Side-chain substitutions in a nanobody against FilI

A phenylalanine set in a loop, with polar and charged neighbours around its ring, is the most distinctive residue of the site considered here. It belongs to the target, the methanogenesis regulatory histidine kinase FilI of Methanothrix harundinacea.

The target sequence, which may cover just one domain of the protein, is: RDRLLSASAAASYSLLVNYDIDQIIIDVLQLLGEAVEADRAYIFENQTVDGEVLMSQRYEWTKGEVEPQINNPVLQSLPYHPDSSTFYEIISRGRPYVGLVKDLPESERAYLAPQGIVSILIVPIFVEDRLWGFIGFDDCHRERFWSNGEISVLQVAAGSIGGAFIR

The starting binder, a nanobody of 121 residues, is: DVQLVESGGGLVQPGGSLRLSCAASGFTFSRYNMGWFRQAPGKEREFIGAISSSGGSTYYADSEKGRFTISRDNSKNTLYLQMNSLRPEDTAVYYCAASKFWTSFTEYDYWGQGTLVTVSS

Here is the predicted structure of the unmutated complex.
């Protein structure tokens, strides 16, 4: 927990003082991902096309030999399917989406399980009160539990990331 | 209607043991992760621990490591909490709860009414 708090503070400071947001976001994902001992950390951005909200992966950090997903075309312009999935409803209300992939609905398992994800945490990113996207963390090896303390710190970090995107 | 009913509470001496049960009905028990919480008089509700839907994974709050054991029997739709080495500060109302999520963060979907445990000499 102390390591995560320190990483979150360092990430927030970096986001405030640097101008190259693409490089800073990658560094932030590494800091946070290492602090929570995740296998992947990533950011998706939303876009609206003909009234439908789509998500696309924009940034990724991976630990060691974990298979990267940044070039996976399935993760670009991916619909949320709000009529058959509660994922969008949950994160658009500001709630984290979290759990074991085996326990999630088929609509989410279909694209999470092929990535090798066992446990997942998603924290929404808001920019000017709109759901801009989200930051996510994967454990690809263990049925990892995500504590209230970890999620709360990562929610603050997500807010700092959203603030950086305003600029 | 969803019901979670705790039982097994009561008065126990310090150092003693107690086993709580939580009987579930009205939902598919085997699809839900289960948690135990407690609330002592005048304090906020406290997370004790959780067990995954299959029973394959358990998580315990740091304060309870080594004394409490969570288990479940999906064939009986029942969740258990075995409490050992009880102390007066364990006196509280104990609640079971069900969630689709594997976390201590998100508010759980279903809650029991609670069973009182009193640890006193």
């Amino acid at each position: 927990r102390d390591r995560l708090l320190s990483a979150s503070a360092a990430a927030s400071y970096s986001l405030l003082v640097n101008y190259d947001i693409d490089q800073i976001i990658i560094d932030v994902l590494q800091l946070l991902g290492e602090a929570v001992e995740a296998d992947r950390a990533y950011i998706f951005e939303n876009q609206t096309v003909d009234g439908e909200v789509l998500m696309s992966q924009r940034y990724e950090w991976t630990k060691g030999e974990v298979e990267p997903q940044i070039n996976n075309p399935v993760l670009q312009s991916l619909p949320y399917h709000p009529d058959s999935s509660t994922f969008y409803e949950i994160i658009s209300r500001g709630r984290p989406y979290v759990g074991l992939v085996k326990d999630l609905p088929e609509s989410e398992r279909a694209y999470l399980a092929p990535q090798g994800i066992v446990s997942i945490l998603i924290v929404p990113i808001f920019v000017e009160d709109r759901l801009w996207g989200f930051i996510g963390f994967d454990d690809c090896h263990r049925e990892r539990f995500w504590s209230n303390g970890e999620i709360s710190v990562l929610q603050v970090a997500a807010g700092s990331i959203g603030g950086a995107f305003i600029r | 209607d969803v019901q979670l009913v705790e039982s097994g509470g009561g008065l126990v001496q310090p150092g003693g043991s107690l086993r709580l049960s939580c009987a579930a009905s009205g939902f598919t028990f085997s699809r839900y992760n289960m948690g135990w919480f407690r609330q002592a008089p005048g304090k906020e509700r406290e997370f004790i621990g959780a067990i995954s839907s299959s029973g394959g994974s358990t998580y315990y709050a740091d304060s309870e490591k080594g004394r409490f054991t969570i288990s479940r029997d999906n064939s009986k739709n029942t969740l258990y909490l075995q409490m050992n080495s009880l102390r007066p500060e364990d006196t509280a109302v104990y609640y079971c709860a069900a969630s689709k999520f594997w976390t201590s963060f998100t508010e759980y979907d279903y809650w029991g009414q609670g069973t009182l445990v009193t640890v006193s000499s």

All structures and binding outcomes described here are computed predictions rather than measurements. Residues are numbered sequentially along each chain, not by an antibody scheme. Each candidate is made from the best design so far and compared with it. At first that is the starting design, which cannot be placed on the target with any confidence.

The first candidate combines Y59→V in the binder's CDR2 with W102→D in its CDR3, and its predicted recognition of the target is poorer than that of the starting design. Both substitutions remove a large aromatic side chain, the kind that often supplies much of an antibody's binding surface. That may be the cost, but neither design has a reliable pose to show it, and the two changes cannot be judged separately. Neither is kept.

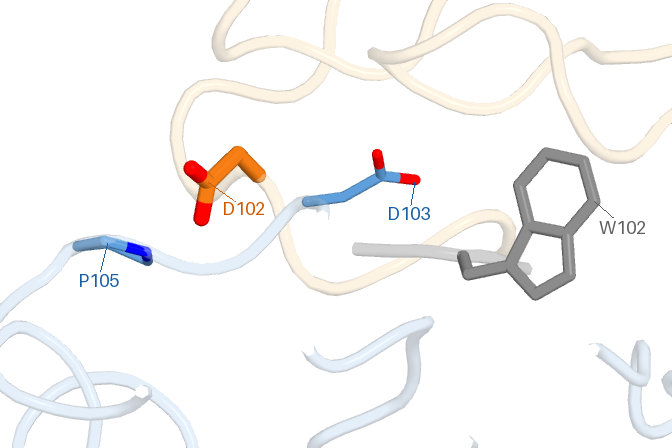
W102→D near target D103 and P105, with the old binder laid onto the new pose, the old side chain in gray, the new one in orange and target residues in blue. Dashes in these pictures mark polar contacts in a single prediction; the text goes by what most predictions agree on, which may be fewer bonds.

The candidate with S53→Y in CDR2 and S104→N in CDR3 is expected to bind less avidly than the starting design. Two small serines give way to a bulky ring and a neutral amide. The modelled complex remains uncertain, so no contacts account for the decline, and both serines stay.

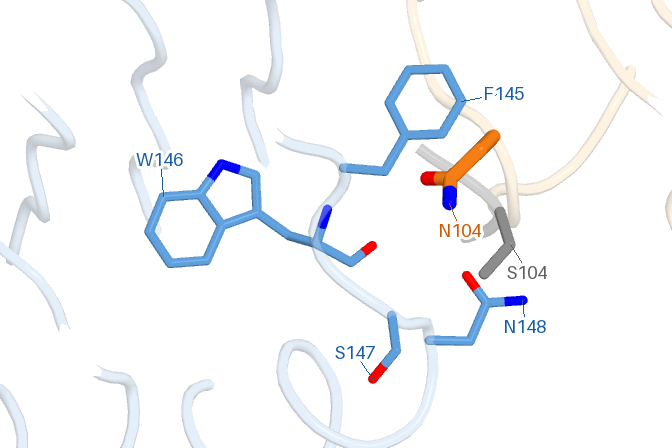
S104→N, shown with target F145, W146, S147 and N148.

Pairing Y59→K with the same S104→N brings a predicted loss of affinity relative to the starting design. Here a flexible, positively charged chain replaces the tyrosine ring, again without a dependable structure to interpret. Because the asparagine has had a partner both times, its own effect is unknown. The starting design remains the best so far.

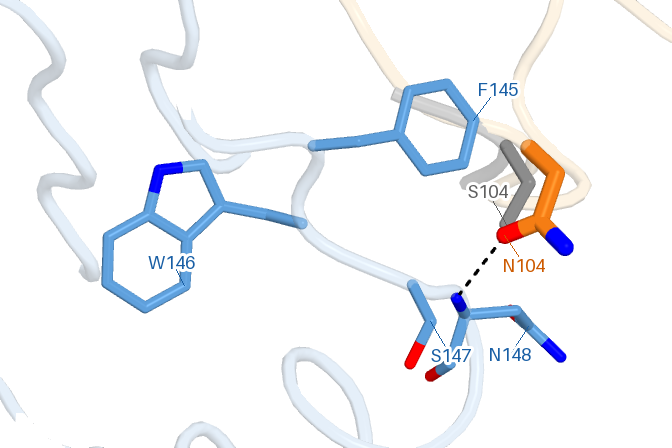
S104→N in the candidate that also carries Y59→K, beside target residues F145 to N148.

For N33→H in CDR1 together with S104→D, the computed consequence is a large gain in complex formation. The binder now takes up a well-defined position on the target. Its H33 forms a hydrogen bond with target D103, while its D104 lies against target F145, S147 and N148 and hydrogen-bonds to the backbone of N148.

Both pairings make chemical sense: histidine can donate a hydrogen bond to a carboxylate, and a short aspartate is well suited to accepting one from a backbone amide. Since the substitutions arrive together, the credit belongs to the pair. Both are carried forward in the new best design so far.

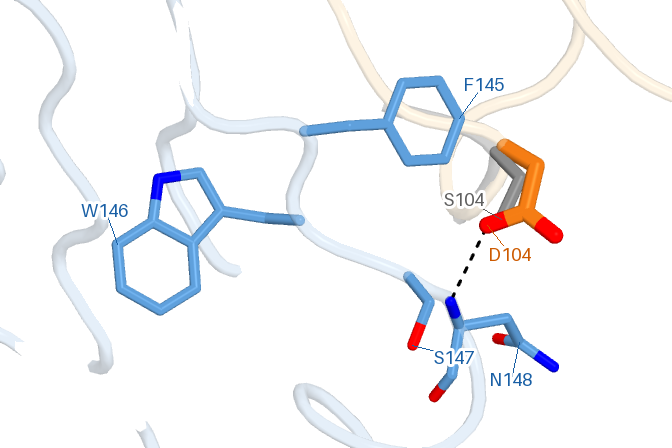
S104→D, with target F145, W146, S147 and N148 drawn around it.

With A50→L in CDR2, the predicted change in binding is a sharp decrease. The binder's A50 rests against target F145, whereas the leucine version has no clear placement on the target. A larger hydrophobic group can look attractive next to a phenylalanine, but the likely reading is that a methyl group already fills the available space. Alanine is retained.

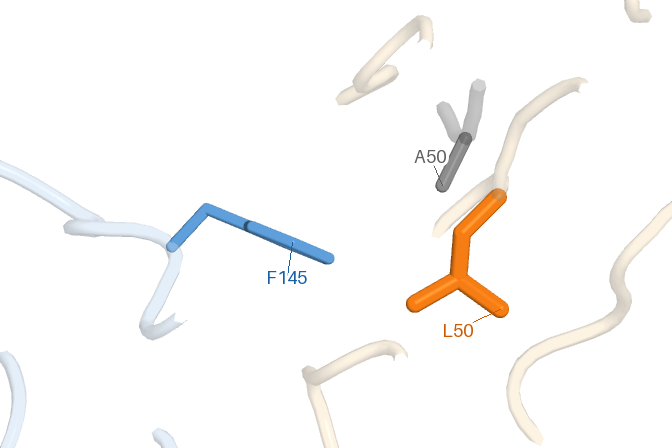
A50→L next to target F145.

In the S53→E candidate, modelled recognition of the target is far poorer than in the best design so far. The serine only grazes target K102, and the glutamate puts its negative charge near target D103, which is also negative. Repulsion with no compensating salt bridge is a plausible cause. Elsewhere, binder F101 gains contact with target R95 and V98, but this does not rescue the candidate, and it is dropped.

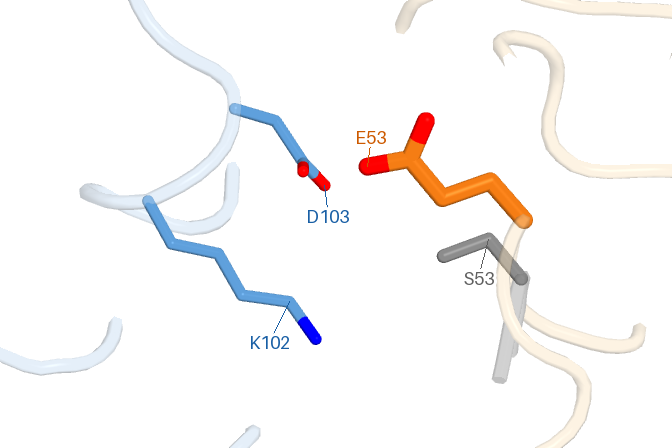
S53→E, shown with target K102 and D103.

The S53→Y substitution, this time on its own, is expected to make the binder hold the target much less tightly than the best design so far does. In place of the serine's light touch on target K102, there is no trustworthy bound arrangement at all. The ring may be too bulky for this charged spot, although no contacts are available to confirm that. Serine stays.

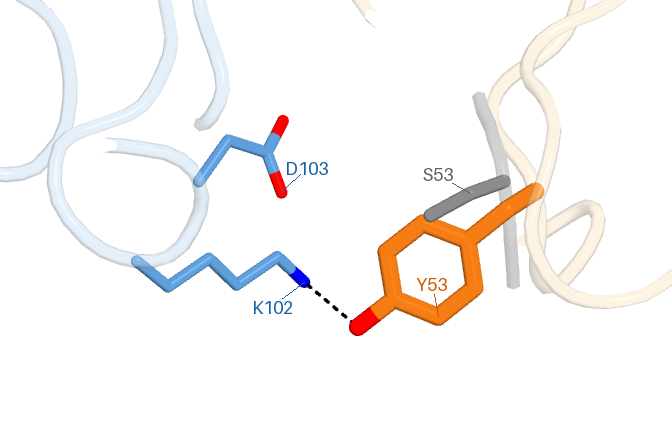
S53→Y in the vicinity of target K102 and D103.

Compared with the best design so far, the binder carrying S53→D shows a predicted gain in affinity. The aspartate turns the marginal contact with target K102 into a salt bridge. New packing also appears elsewhere, between binder Y59 and target S147 and between binder W102 and target E143.

Aspartate sits close to target D103 just as glutamate does, so the nearby like charge cannot by itself explain the glutamate result. The difference is probably geometric: with one methylene group fewer, aspartate holds its charge where it can pair with the lysine. D53 joins H33 and D104 in the best design so far.

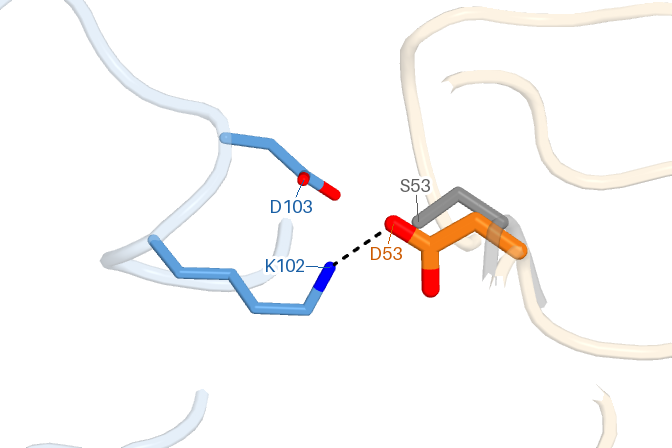
S53→D, with target K102 and D103 alongside.

Introducing T106→W in CDR3 makes essentially no difference to computed complex formation. The threonine has no consistent contact with the target, while the tryptophan lies against target R95 and V98. Meanwhile, binder W102 loses its packing against target E143. The gain and loss may offset each other, or the new packing may simply be worth little. Added contact does not guarantee a better design, and the substitution is not kept.

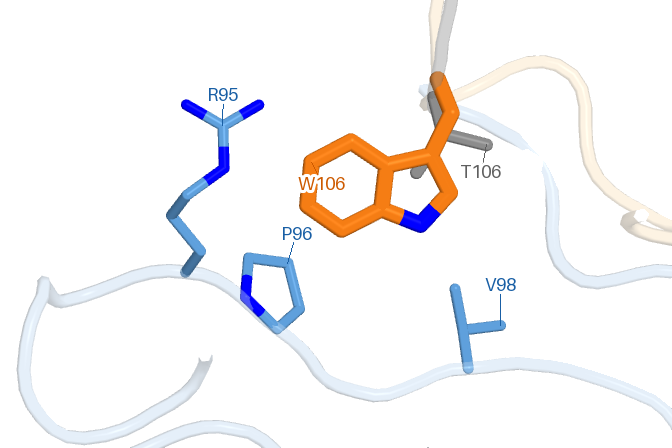
T106→W, shown with target R95, P96 and V98.

For Y59→M, predicted binding falls steeply. The binder's tyrosine is in contact with target F145 and S147, and with methionine the complex is no longer well defined. Methionine is hydrophobic but flexible, which suggests that this position benefits from a flat, rigid ring. The earlier losses with valine and lysine agree with that idea, though each came with a second substitution. Tyrosine is retained.

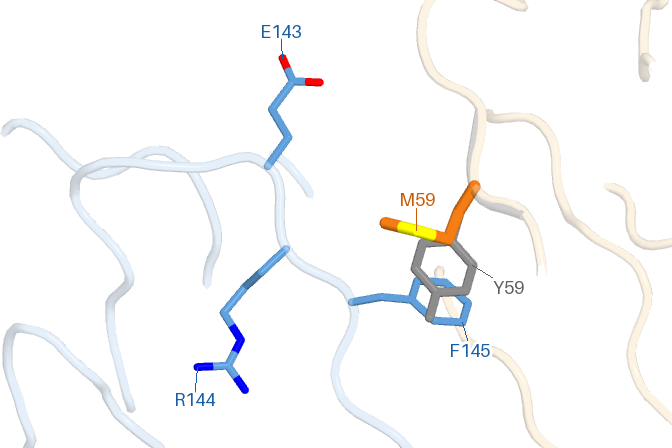
Y59→M near target E143, R144 and F145, with the old binder laid onto the new pose.

In the T106→Y candidate, predicted recognition of the target improves over the best design so far. Where threonine makes no lasting contact, tyrosine packs against target V98 and forms hydrogen bonds to the backbone of target P96 and V98.

The comparison with tryptophan is instructive. Both rings reach target V98, and both candidates give up the packing of binder W102 on target E143, but only tyrosine adds the backbone hydrogen bonds. These probably make the difference, and a hydroxyl that can both donate and accept is a good partner for exposed backbone. Y106 is carried forward.

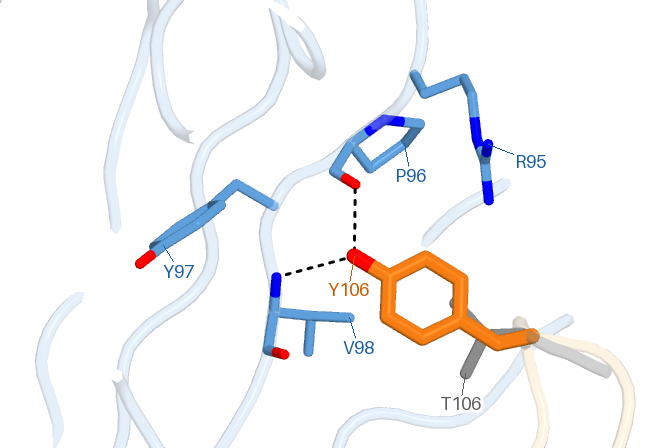
T106→Y beside target R95, P96, Y97 and V98.

The D104→Q candidate is expected to bind far less avidly than the best design so far. The binder's aspartate fits against target F145, S147 and N148 and bonds to the N148 backbone, while glutamine leaves the binder without a convincing pose. Glutamine can also accept hydrogen bonds, but it is longer and uncharged, and either difference could spoil the fit. The substitution is discarded.

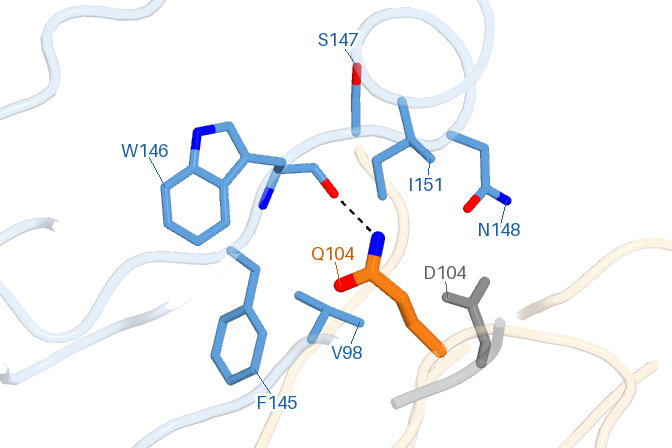
D104→Q among target V98, F145 to N148 and I151, with the old binder laid onto the new pose.

Relative to the best design so far, the binder carrying T103→L in CDR3 shows a large loss of predicted affinity. The threonine does two jobs, touching target V98 and hydrogen-bonding to the backbone of target W146. The leucine candidate cannot be positioned reliably. Its side chain has no hydroxyl and needs more room, so a lost bond, crowding or both may be responsible. Threonine stays.

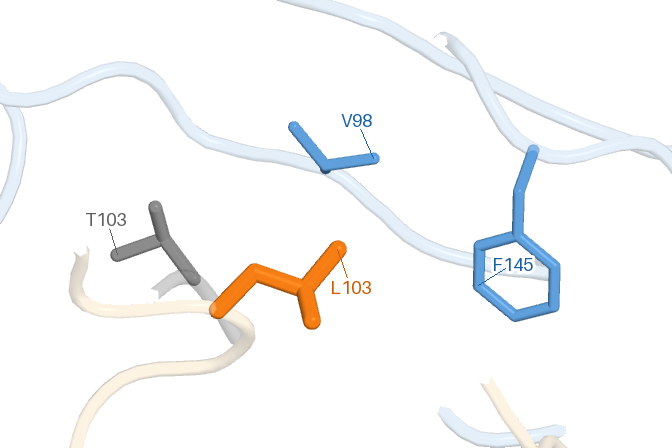
T103→L near target V98 and F145, with the old binder laid onto the new pose.

With D104→F, the computed result is a large loss in complex formation. The aspartate's packing and its bond to the backbone of target N148 give way to an uncertain pose. A phenylalanine side chain cannot make that bond, and the nearness of target F145 does not appear to compensate. Taken with the glutamine result, this points to a need for a short hydrogen-bond acceptor, so aspartate is kept.

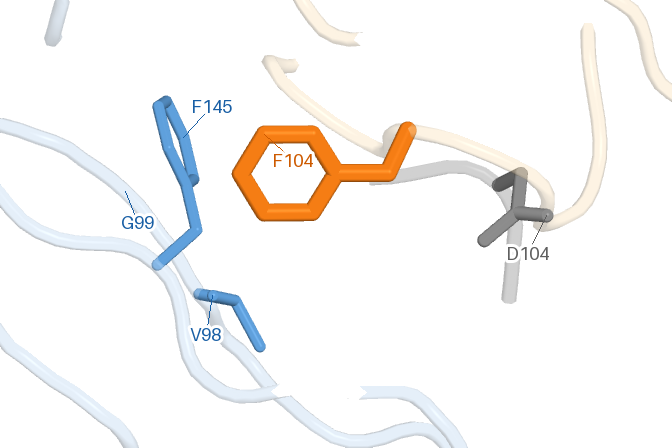
D104→F near target V98, G99 and F145, with the old binder laid onto the new pose.

The best design overall carries N33→H, S53→D, S104→D and T106→Y. It is predicted to bind far better than the starting design, and its interface is modelled with confidence.

Its sequence is: DVQLVESGGGLVQPGGSLRLSCAASGFTFSRYHMGWFRQAPGKEREFIGAISDSGGSTYYADSEKGRFTISRDNSKNTLYLQMNSLRPEDTAVYYCAASKFWTDFYEYDYWGQGTLVTVSS

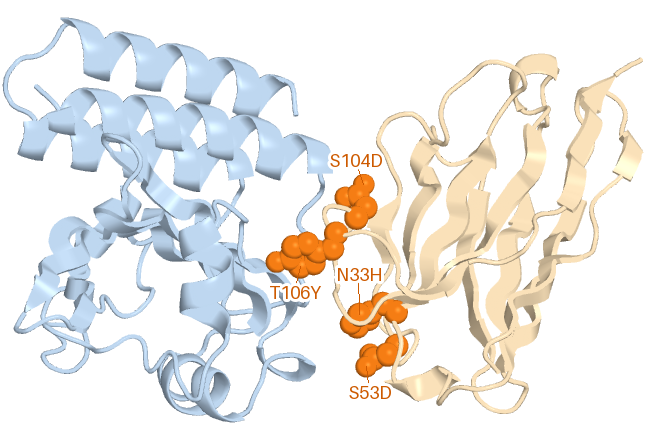
The whole final complex, with the target in pale blue, the binder in pale orange and the side chains from N33→H, S53→D, S104→D and T106→Y as orange spheres.

The predictions favor a binder that surrounds target F145, here with framework residue F47 and with A50, Y59, W102 and D104. Within that group, they prefer a small side chain at position 50 and an aromatic ring at 59. Binder W102 also reaches target L100, and binder F105 covers target P96, N148, I151 and Q155, although no candidate isolates the contribution of either.

They also favor hydrogen bonds from CDR3 to the target's backbone: binder W102 to target E143, T103 to W146, D104 to N148, and Y106 to P96 and V98. That suggests a small hydroxyl-bearing residue at 103, a short acidic one at 104 and a ring tipped with a hydroxyl at 106. Among the target's charged residues, K102 is best met by aspartate at binder position 53, while target D103 and E143 take hydrogen bonds from binder H33 and S57, respectively.

The changes to avoid, by these predictions, are extra bulk at binder positions 50, 103 and 104, glutamate or a large ring at 53, and removal of the ring at 59. Where a side chain is enlarged, the modelled interface seems to reward it when it also brings a polar group to a matching partner on the target.